Student: The target is an SCP domain-containing protein from Coemansia, with this sequence: MYIYYTLLFFTASVVTAVVSSDTQYDLLYSLYTMRQLQGSDVKALWSSDAANASAQALAMIINAVHFEQSALPVAIDVGSSQALVSFGSDITSALQLWSSDSASTKAIIQPKYTTTGLGNSGQYWVLVLSTN

The starting minibinder is: MEELEEKIKEKIKAFKEKVEKLLAENGYELPEEVEKEADKIADEVAEEMAKNPGSLSEEDKEEAVEFALEILLKMIALEIKRKRQ

A model of the two together, with the target as the first chain:
């Protein structure tokens, strides 16, 4: 039975997580720094396998449909989570765009988020923020 | 397993219908290239399943796809609004 496992995204996410451990560390450090500027109530984010899988799935789909890069960055609420979408040749470029975007910065610093995930496909980058 | 595949196909179908409705309400049509890419993604996903069975729960996979499709629908809506400014 060939099921959605398929979901190429999950396989890529697992590989990305292993290959990008330095990238994940740099991300988490940058997010912590941004959140610390907002006050004592804002805690560091934890990496989550579920958030990584979701971020990677979105990044792969956005890349496959060639979503318009001039429409990025964006911050999108879904349920108790938010997805931030950016573009760049590396994580540093993507973070610079998120840091200069007020909606993205507001999402990153929200105290309610405790977990995060990162996905990348081509030049598209997705950061998921969640209350789990 | 056949059940999960059917659930994802239903989600993709529902997503395509939502996008078509959103575009039509704004005087657009879904580009054929985008529709072909969605089909290509479905084919690539099925092929990858055949190669790499069984590392994540079926529920996690379904949730990731649903999350991604919901986000993409909202991104399309924002892009339409941006072009109408």
């Amino acid at each position: 039975m060939y099921i959605y496992y398929t979901l190429l995204f999950f396989t890529a996410s697992v590989v990305t997580a292993v290959v990008s451990s330095d990238t994940q560390y740099d991300l988490l450090y940058s997010l912590y720094t941004m959140r610390q500027l907002q006050g004592s109530d804002v805690k560091a984010l934890w990496s989550s396998d579920a958030a990584n899988a979701s971020a990677q799935a979105l990044a792969m789909i956005i890349n496959a449909v060639h979503f318009e890069q001039s429409a990025l960055p964006v911050a999108i609420d879904v349920g108790s989570s938010q997805a931030l979408v950016s573009f760049g040749s590396d994580i540093t470029s993507a973070l610079q765009l998120w840091s200069s975007d007020s909606a993205s910065t507001k999402a990153i610093i929200q105290p309610k988020y405790t977990t995060t995930g990162l996905g990348n496909s081509g030049q598209y980058w997705v950061l998921v923020l969640s209350t789990n | 397993m056949e059940e999960l595949e059917e659930k994802i196909k239903e989600k993709i179908k529902a997503f395509k219908e939502k996008v078509e409705k959103l575009l039509a309400e704004n005087g657009y049509e879904l580009p054929e290239e985008v529709e072909k890419e969605a089909d290509k993604i479905a084919d690539e996903v099925a092929e990858e399943m055949a190669k790499n069975p069984g590392s994540l729960s079926e529920e996690d996979k379904e949730e990731a796809v649903e999350f991604a499709l919901e986000i993409l629908l909202k991104m399309i809506a924002l892009e339409i609004k941006r072009k109408r400014q």

Tutor: All the structures and outcomes here come from computational prediction rather than measurement, so real binding may differ.

Student: What does the first trial, E48L in the binder's second helix, do?

Tutor: It is disfavored by the calculation. Glu48 only grazes the target's Thr6, and with leucine there the binder has no reliable predicted placement. So faint a contact does not explain that, and the starting design stays.

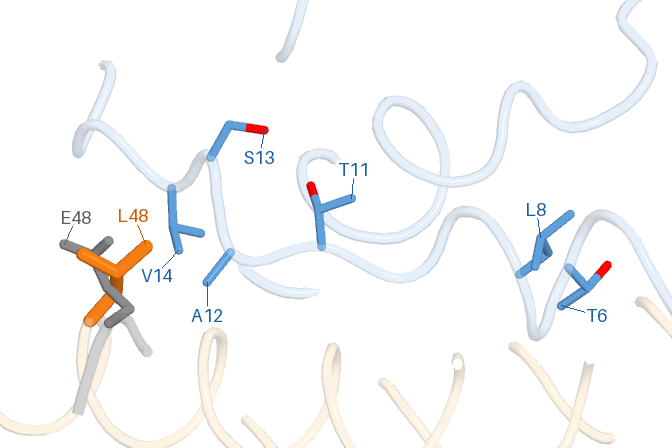
E48L near the target's Thr6, Leu8 and Val14, with the old side chain gray, the new one orange and target residues blue. These views use one predicted model apiece and draw its polar contacts as dashes; the description keeps to bonds found in a majority of the models.

Student: How about I71V together with M75V, in the third helix?

Tutor: The pair is expected to hurt. Ile71 sits against the target's Leu58, Ile76, Val78 and Ala83, and Met75 against its Ile62, Phe67, Val74, Ile76 and Val85. With both shortened, no dependable complex emerges. This hydrophobic patch may be left underfilled, though neither mutation can be blamed individually.

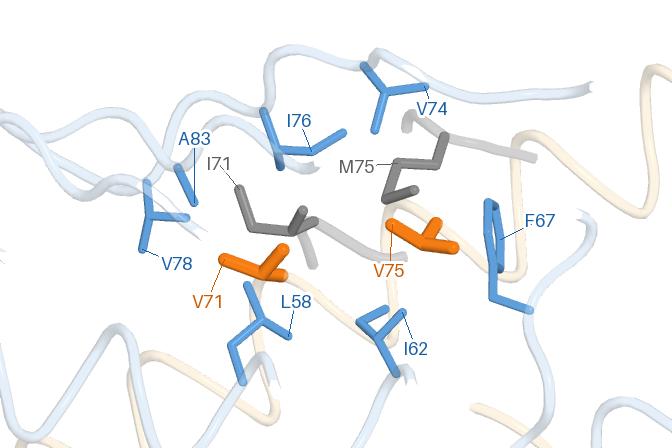
I71V and M75V among the target's Leu58, Phe67, Ile76 and Val78.

Student: And F67Y, in the same helix?

Tutor: The calculation is essentially indifferent. The binder's Phe67 lies against the target's Ser54, Val78, Ser81 and Val128. Tyrosine keeps the ring, hydrogen bonds to Ser81 through its added polarity or backbone, and also reaches Ala83. The binder shifts, bringing its Lys83 to the target's Met1. With no net gain, the mutation is not kept.

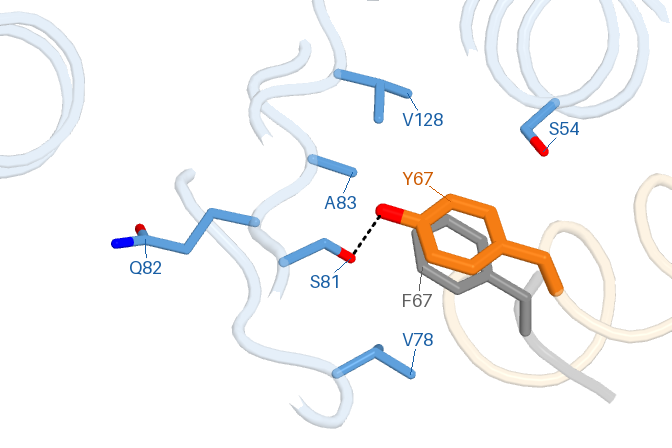
F67Y beside the target's Ser54, Val78, Ser81 and Val128.

Student: What about R82Y, near the end of that helix?

Tutor: That is disfavored. Arg82 hydrogen bonds to the target's Ser70 and rests against its Ala71, whereas the tyrosine variant cannot be placed with confidence. A rigid ring may be a poor substitute for arginine's long, flexible hydrogen bond donor.

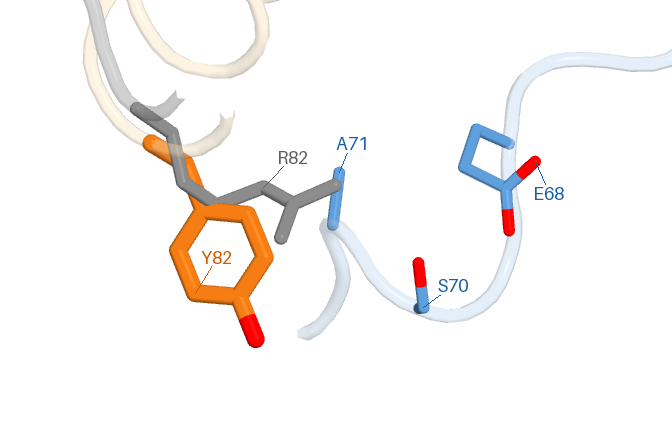
R82Y overlaid on the earlier pose, near the target's Glu68, Ser70 and Ala71.

Student: What happens with M1S, at the binder's N-terminus?

Tutor: It is expected to help, and this becomes the best design so far. Met1 just brushes the target's Tyr4, and serine has no consistent partner. The binder repositions, with its Leu69 meeting the target's Ile61 and its Glu79 the target's Ile3. Any benefit seems indirect, as the serine's own contacts cannot explain it.

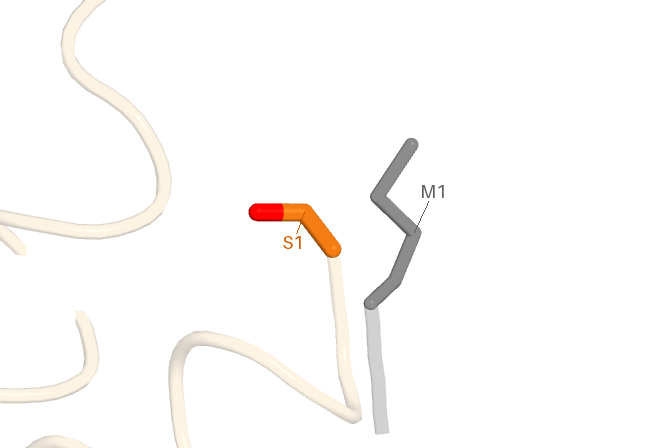
M1S with the old binder overlaid on the new pose and no target residue near enough to draw.

Student: Building on that, what does L72W do in the third helix?

Tutor: The calculation disfavors it. Leu72 nestles against the target's Ile61 and Phe67, and tryptophan additionally reaches its Ile62 and Val65. But the binder moves: its Glu29 and Pro31 lose the target's Tyr4, and its Val34 loses Leu8. The bulky ring may gain local contact at the expense of the wider fit.

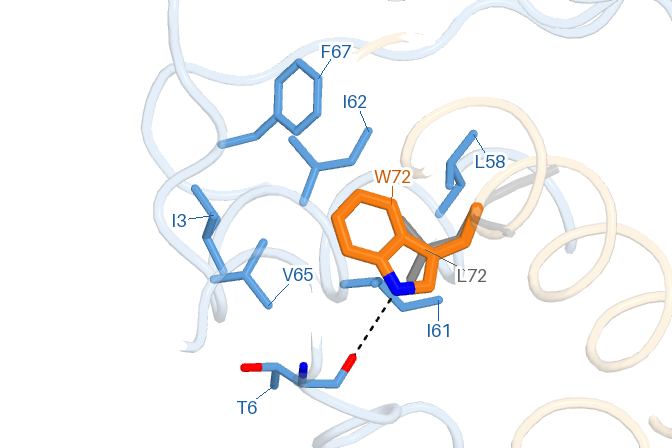
L72W among the target's Ile61, Ile62, Val65 and Phe67.

Student: And I41Y, in the second helix?

Tutor: This is expected to hurt. Ile41 leans on the target's Phe10, while tyrosine meets Phe9 instead. The binder's Val34 and Leu56 pick up the target's Tyr5 and Ala53, respectively, but contacts with its Tyr2 and Tyr4 disappear. The larger side chain seems to rearrange the packing around the target's N-terminal stretch without improving it.

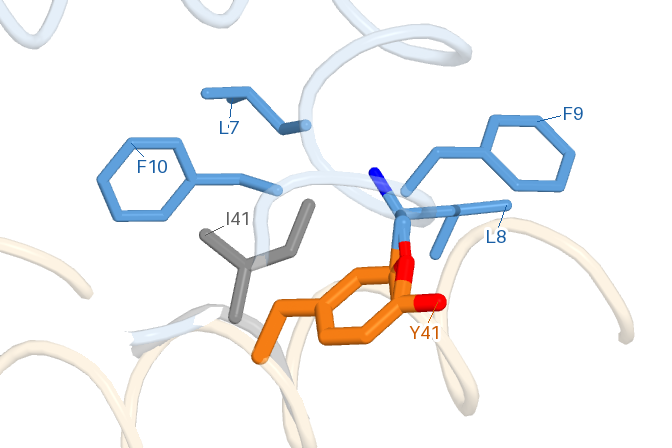
I41Y with the old binder overlaid on the new pose, near the target's Phe9 and Phe10.

Student: Is a conservative mutation like I71L any different?

Tutor: It is strongly disfavored. Ile71 fits among the target's Leu58, Ile76, Val78 and Ala83, and leucine leaves no credible bound arrangement. The two are the same size, so shape probably matters: isoleucine branches at the beta carbon, next to the backbone, and leucine one carbon farther out.

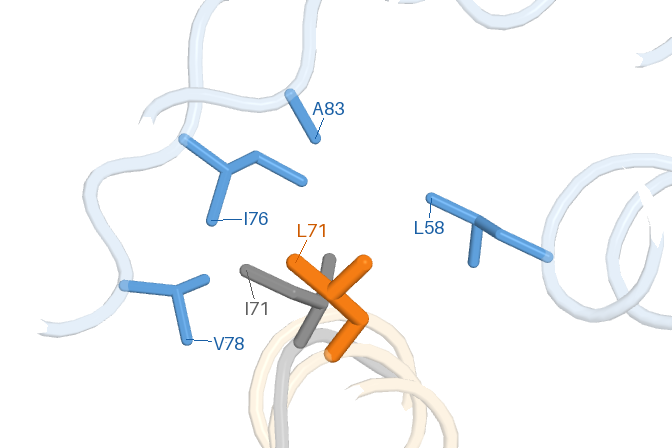
I71L among the target's Leu58, Ile76, Val78 and Ala83.

Student: What does E48Q give?

Tutor: The calculation goes against it. In the best design so far, Glu48 touches the target's Val14. Glutamine holds no lasting contact, and the binder's Met49 and Lys83 lose the target's Met60 and Tyr2, respectively. Since the shape hardly changes, charge may matter, though no salt bridge to the target is evident.

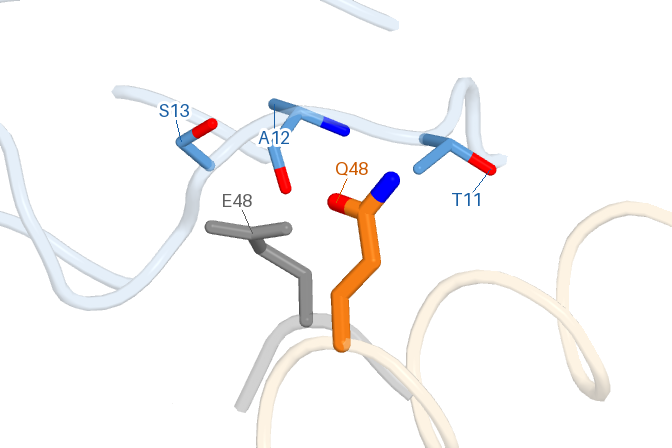
E48Q with the old binder overlaid on the new pose, near the target's Thr11, Ala12 and Ser13.

Student: How do A64L and L69F fare together in the third helix?

Tutor: They are expected to hurt considerably. The binder's Ala64 sits close against the target's Ala53 and Ser54, and Leu69 against its Ile61. With both enlarged, the prediction finds no trustworthy complex. Crowding along that target helix is plausible, but either mutation could be responsible.

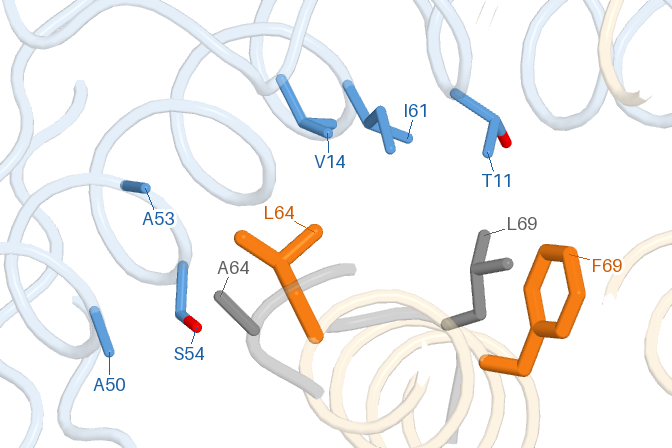
A64L and L69F near the target's Ala53, Ser54 and Ile61.

Student: And L72I?

Tutor: The calculation heavily disfavors it. Leucine's packing against the target's Ile61 and Phe67 gives way to an uncertain placement of the whole binder. Taken with the tryptophan result, this suggests the site needs leucine's particular shape, beyond simple hydrophobicity.

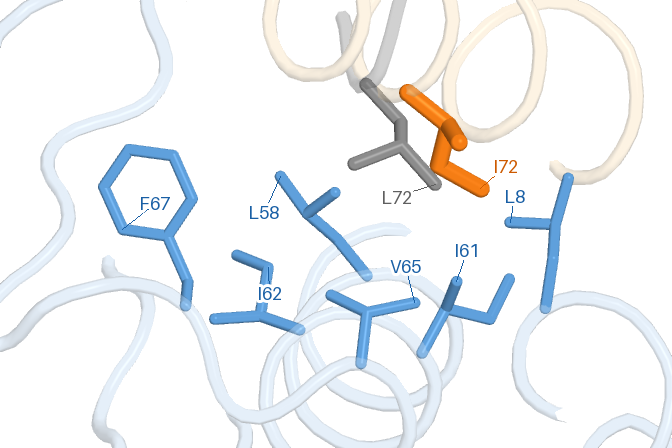
L72I beside the target's Leu58, Ile61 and Phe67.

Student: What about E48N?

Tutor: It is expected to hurt a great deal. Glu48 reaches the target's Val14, but with the shorter asparagine no binding arrangement is convincing. Leucine, glutamine and asparagine all remove the negative charge, so that may be the shared problem, perhaps through an effect within the binder.

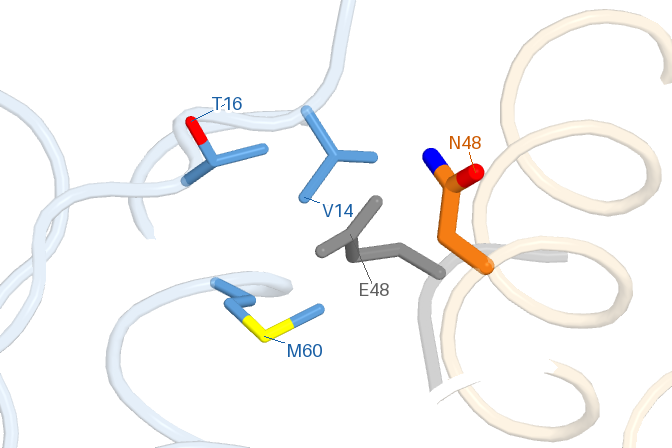
E48N overlaid on the earlier pose, near the target's Val14, Thr16 and Met60.

Student: Suppose the binder takes both I41L and I76L.

Tutor: That combination is strongly disfavored. Ile41 contacts the target's Phe10, while the binder's Ile76, in the third helix, only skims the target's Ile3, Leu7 and Phe67. The double leucine variant has no reliable placement. Altered branching could disturb the interface or the binder's own core, and the two effects cannot be separated.

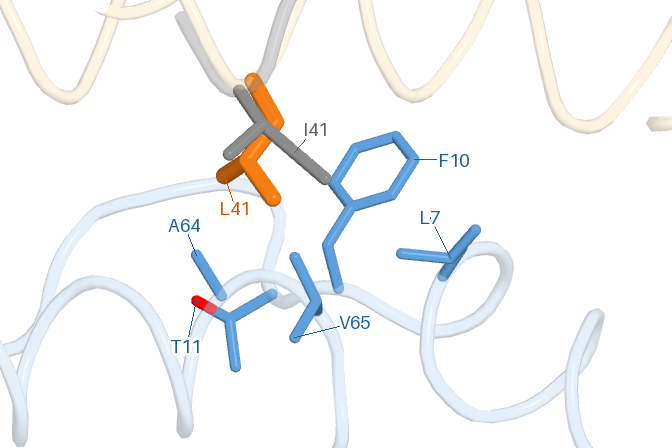
I41L overlaid on the earlier pose, near the target's Phe10, Ala64 and Val65.

Student: What does L23E do in the first helix?

Tutor: A large setback is expected. Leu23 makes only glancing contact with the target's Ile3, Tyr4 and Leu7, yet glutamate leaves the complex undefined. A charge may be unwelcome among these hydrophobic neighbors, or the leucine may support the binder's fold.

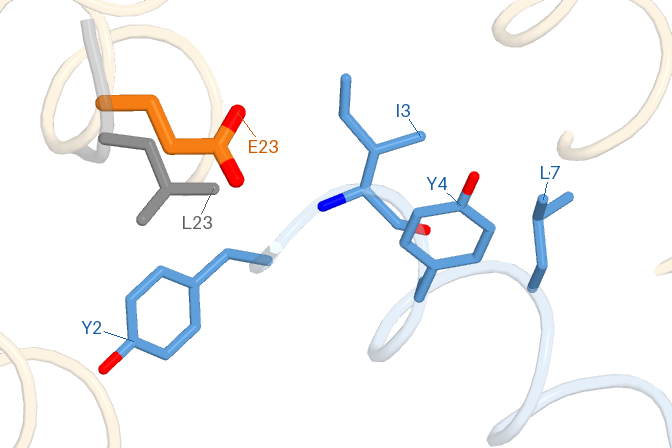
L23E near the target's Ile3, Tyr4 and Leu7.

Student: And A64T?

Tutor: It is disfavored. Alanine fits snugly against the target's Ala53 and Ser54, while threonine merely grazes those and Ala57. The binder's Leu56 gains the target's Ala53, but its Val34, Ile41 and Leu72 lose the target's Leu8, Phe10 and Phe67, respectively. Even modest extra bulk here may hold the helices apart.

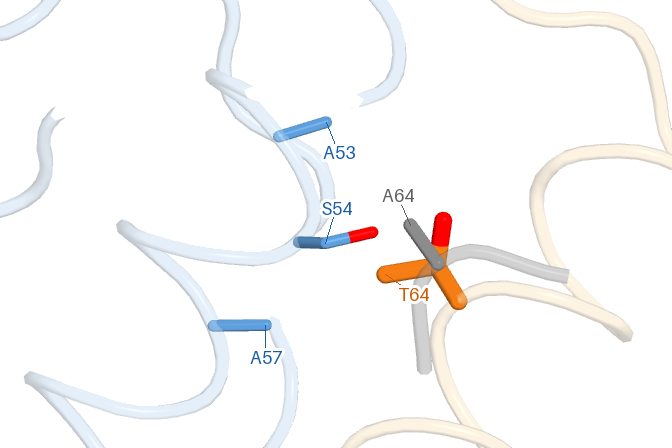
A64T facing the target's Ala53, Ser54 and Ala57.

Student: How does E44S turn out, in the second helix?

Tutor: It is expected to hurt. Glu44 lightly touches the target's Thr11, and serine finds no stable partner. The binder's Glu29 and Pro31 also lose the target's Tyr4, and its Ile41 loses Phe10. Serine's lower preference for helices could contribute, but the faint original contact explains little.

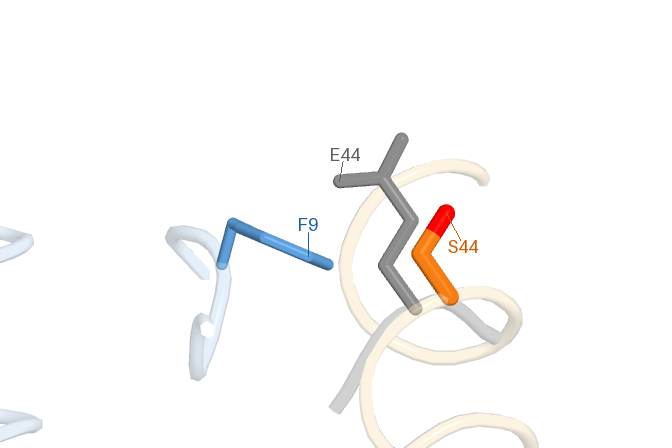
E44S with the old binder overlaid on the new pose, near the target's Phe9.

Student: What if F67Y and I71V are made together?

Tutor: The calculation favors the pair, and both join M1S in the best design so far. Tyr67 retains the packing on the target's Ser54, Val78 and Val128, adds Ala83 and hydrogen bonds to Ser81. Val71 keeps isoleucine's partners, the target's Leu58, Ile76, Val78 and Ala83, and unlike leucine it preserves the beta branch.

Student: Which mutation deserves the credit?

Tutor: That is unresolved. F67Y alone was neutral, but before M1S, and I71V has no trial by itself. Valine's acceptability here does cast suspicion on M75V in the earlier pair.

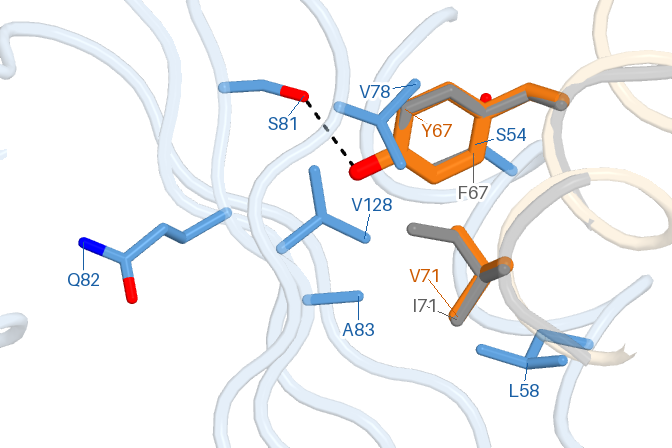
F67Y and I71V among the target's Leu58, Val78, Ser81 and Ala83.

Student: What about P53Y, in the loop between the second and third helices?

Tutor: It is strongly favored and is carried forward. Pro53 has no persistent target contact, whereas tyrosine lies against the target's Asn52 and Ala53. The binder resettles, its Val34 meeting the target's Val65 and its Val45 meeting Met60 and Ile61. Meanwhile its Tyr28, Val34 and Met49 give up the target's Tyr4, Leu8 and Ala57, respectively. The ring may anchor the loop, and removing proline may also free the backbone.

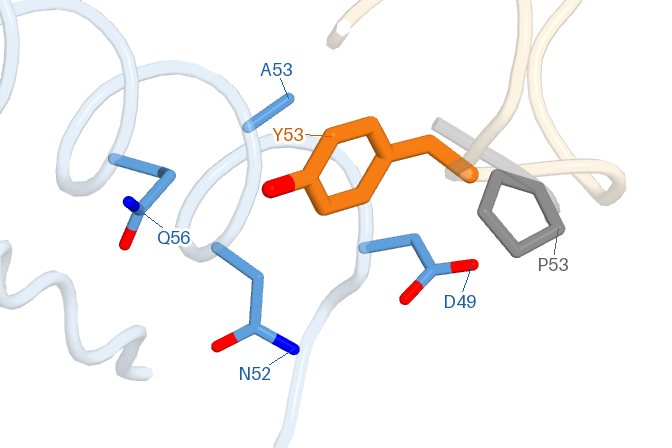
P53Y with the old binder overlaid on the new pose, near the target's Asp49, Asn52, Ala53 and Gln56.

Student: Which design is best overall?

Tutor: That last one, carrying M1S, P53Y, F67Y and I71V. The calculation greatly favors it over the start and is confident about its interface. Its sequence is: SEELEEKIKEKIKAFKEKVEKLLAENGYELPEEVEKEADKIADEVAEEMAKNYGSLSEEDKEEAVEYALEVLLKMIALEIKRKRQ

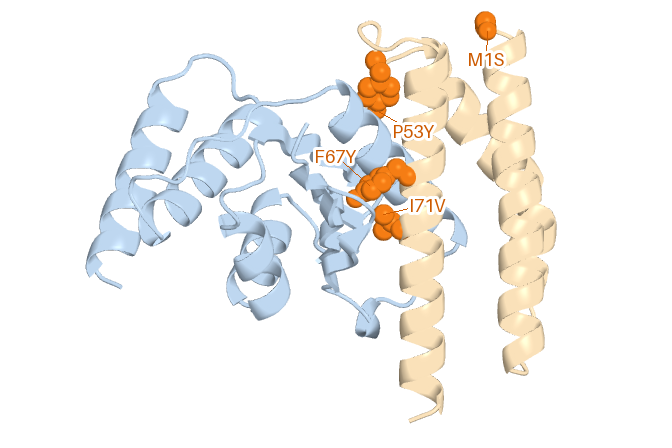
The final complex, with the target pale blue, the binder pale orange and side chains that differ from the start as orange spheres.

Student: So what does this target want from a binder?

Tutor: The predictions favor a hydrophobic third helix covering the target's Leu58, Phe67, Ile76 and Val78. On the binder, that means an aromatic ring at 67, a beta-branched residue at 71, leucine at 72, probably methionine at 75, and a small alanine at 64. At the polar edges, the binder's Ser55, Lys74 and Arg82 hydrogen bond to the target's Asp49, Asp77 backbone and Ser70, respectively.

They also favor tyrosine at binder position 53, against the target's Asn52 and Ala53, with the binder's Val34, Ile41, Val45 and Glu48 lining the target helix from Gln56 to Val65. The target's N-terminal stretch drops out of the final interface.

The calculation argues against extra bulk at binder positions 41, 64 and 72, exchanging leucine and isoleucine at 71 or 72, and tyrosine at 82. It also favors keeping the binder's Leu23, Glu44 and Glu48, however modest their contacts look.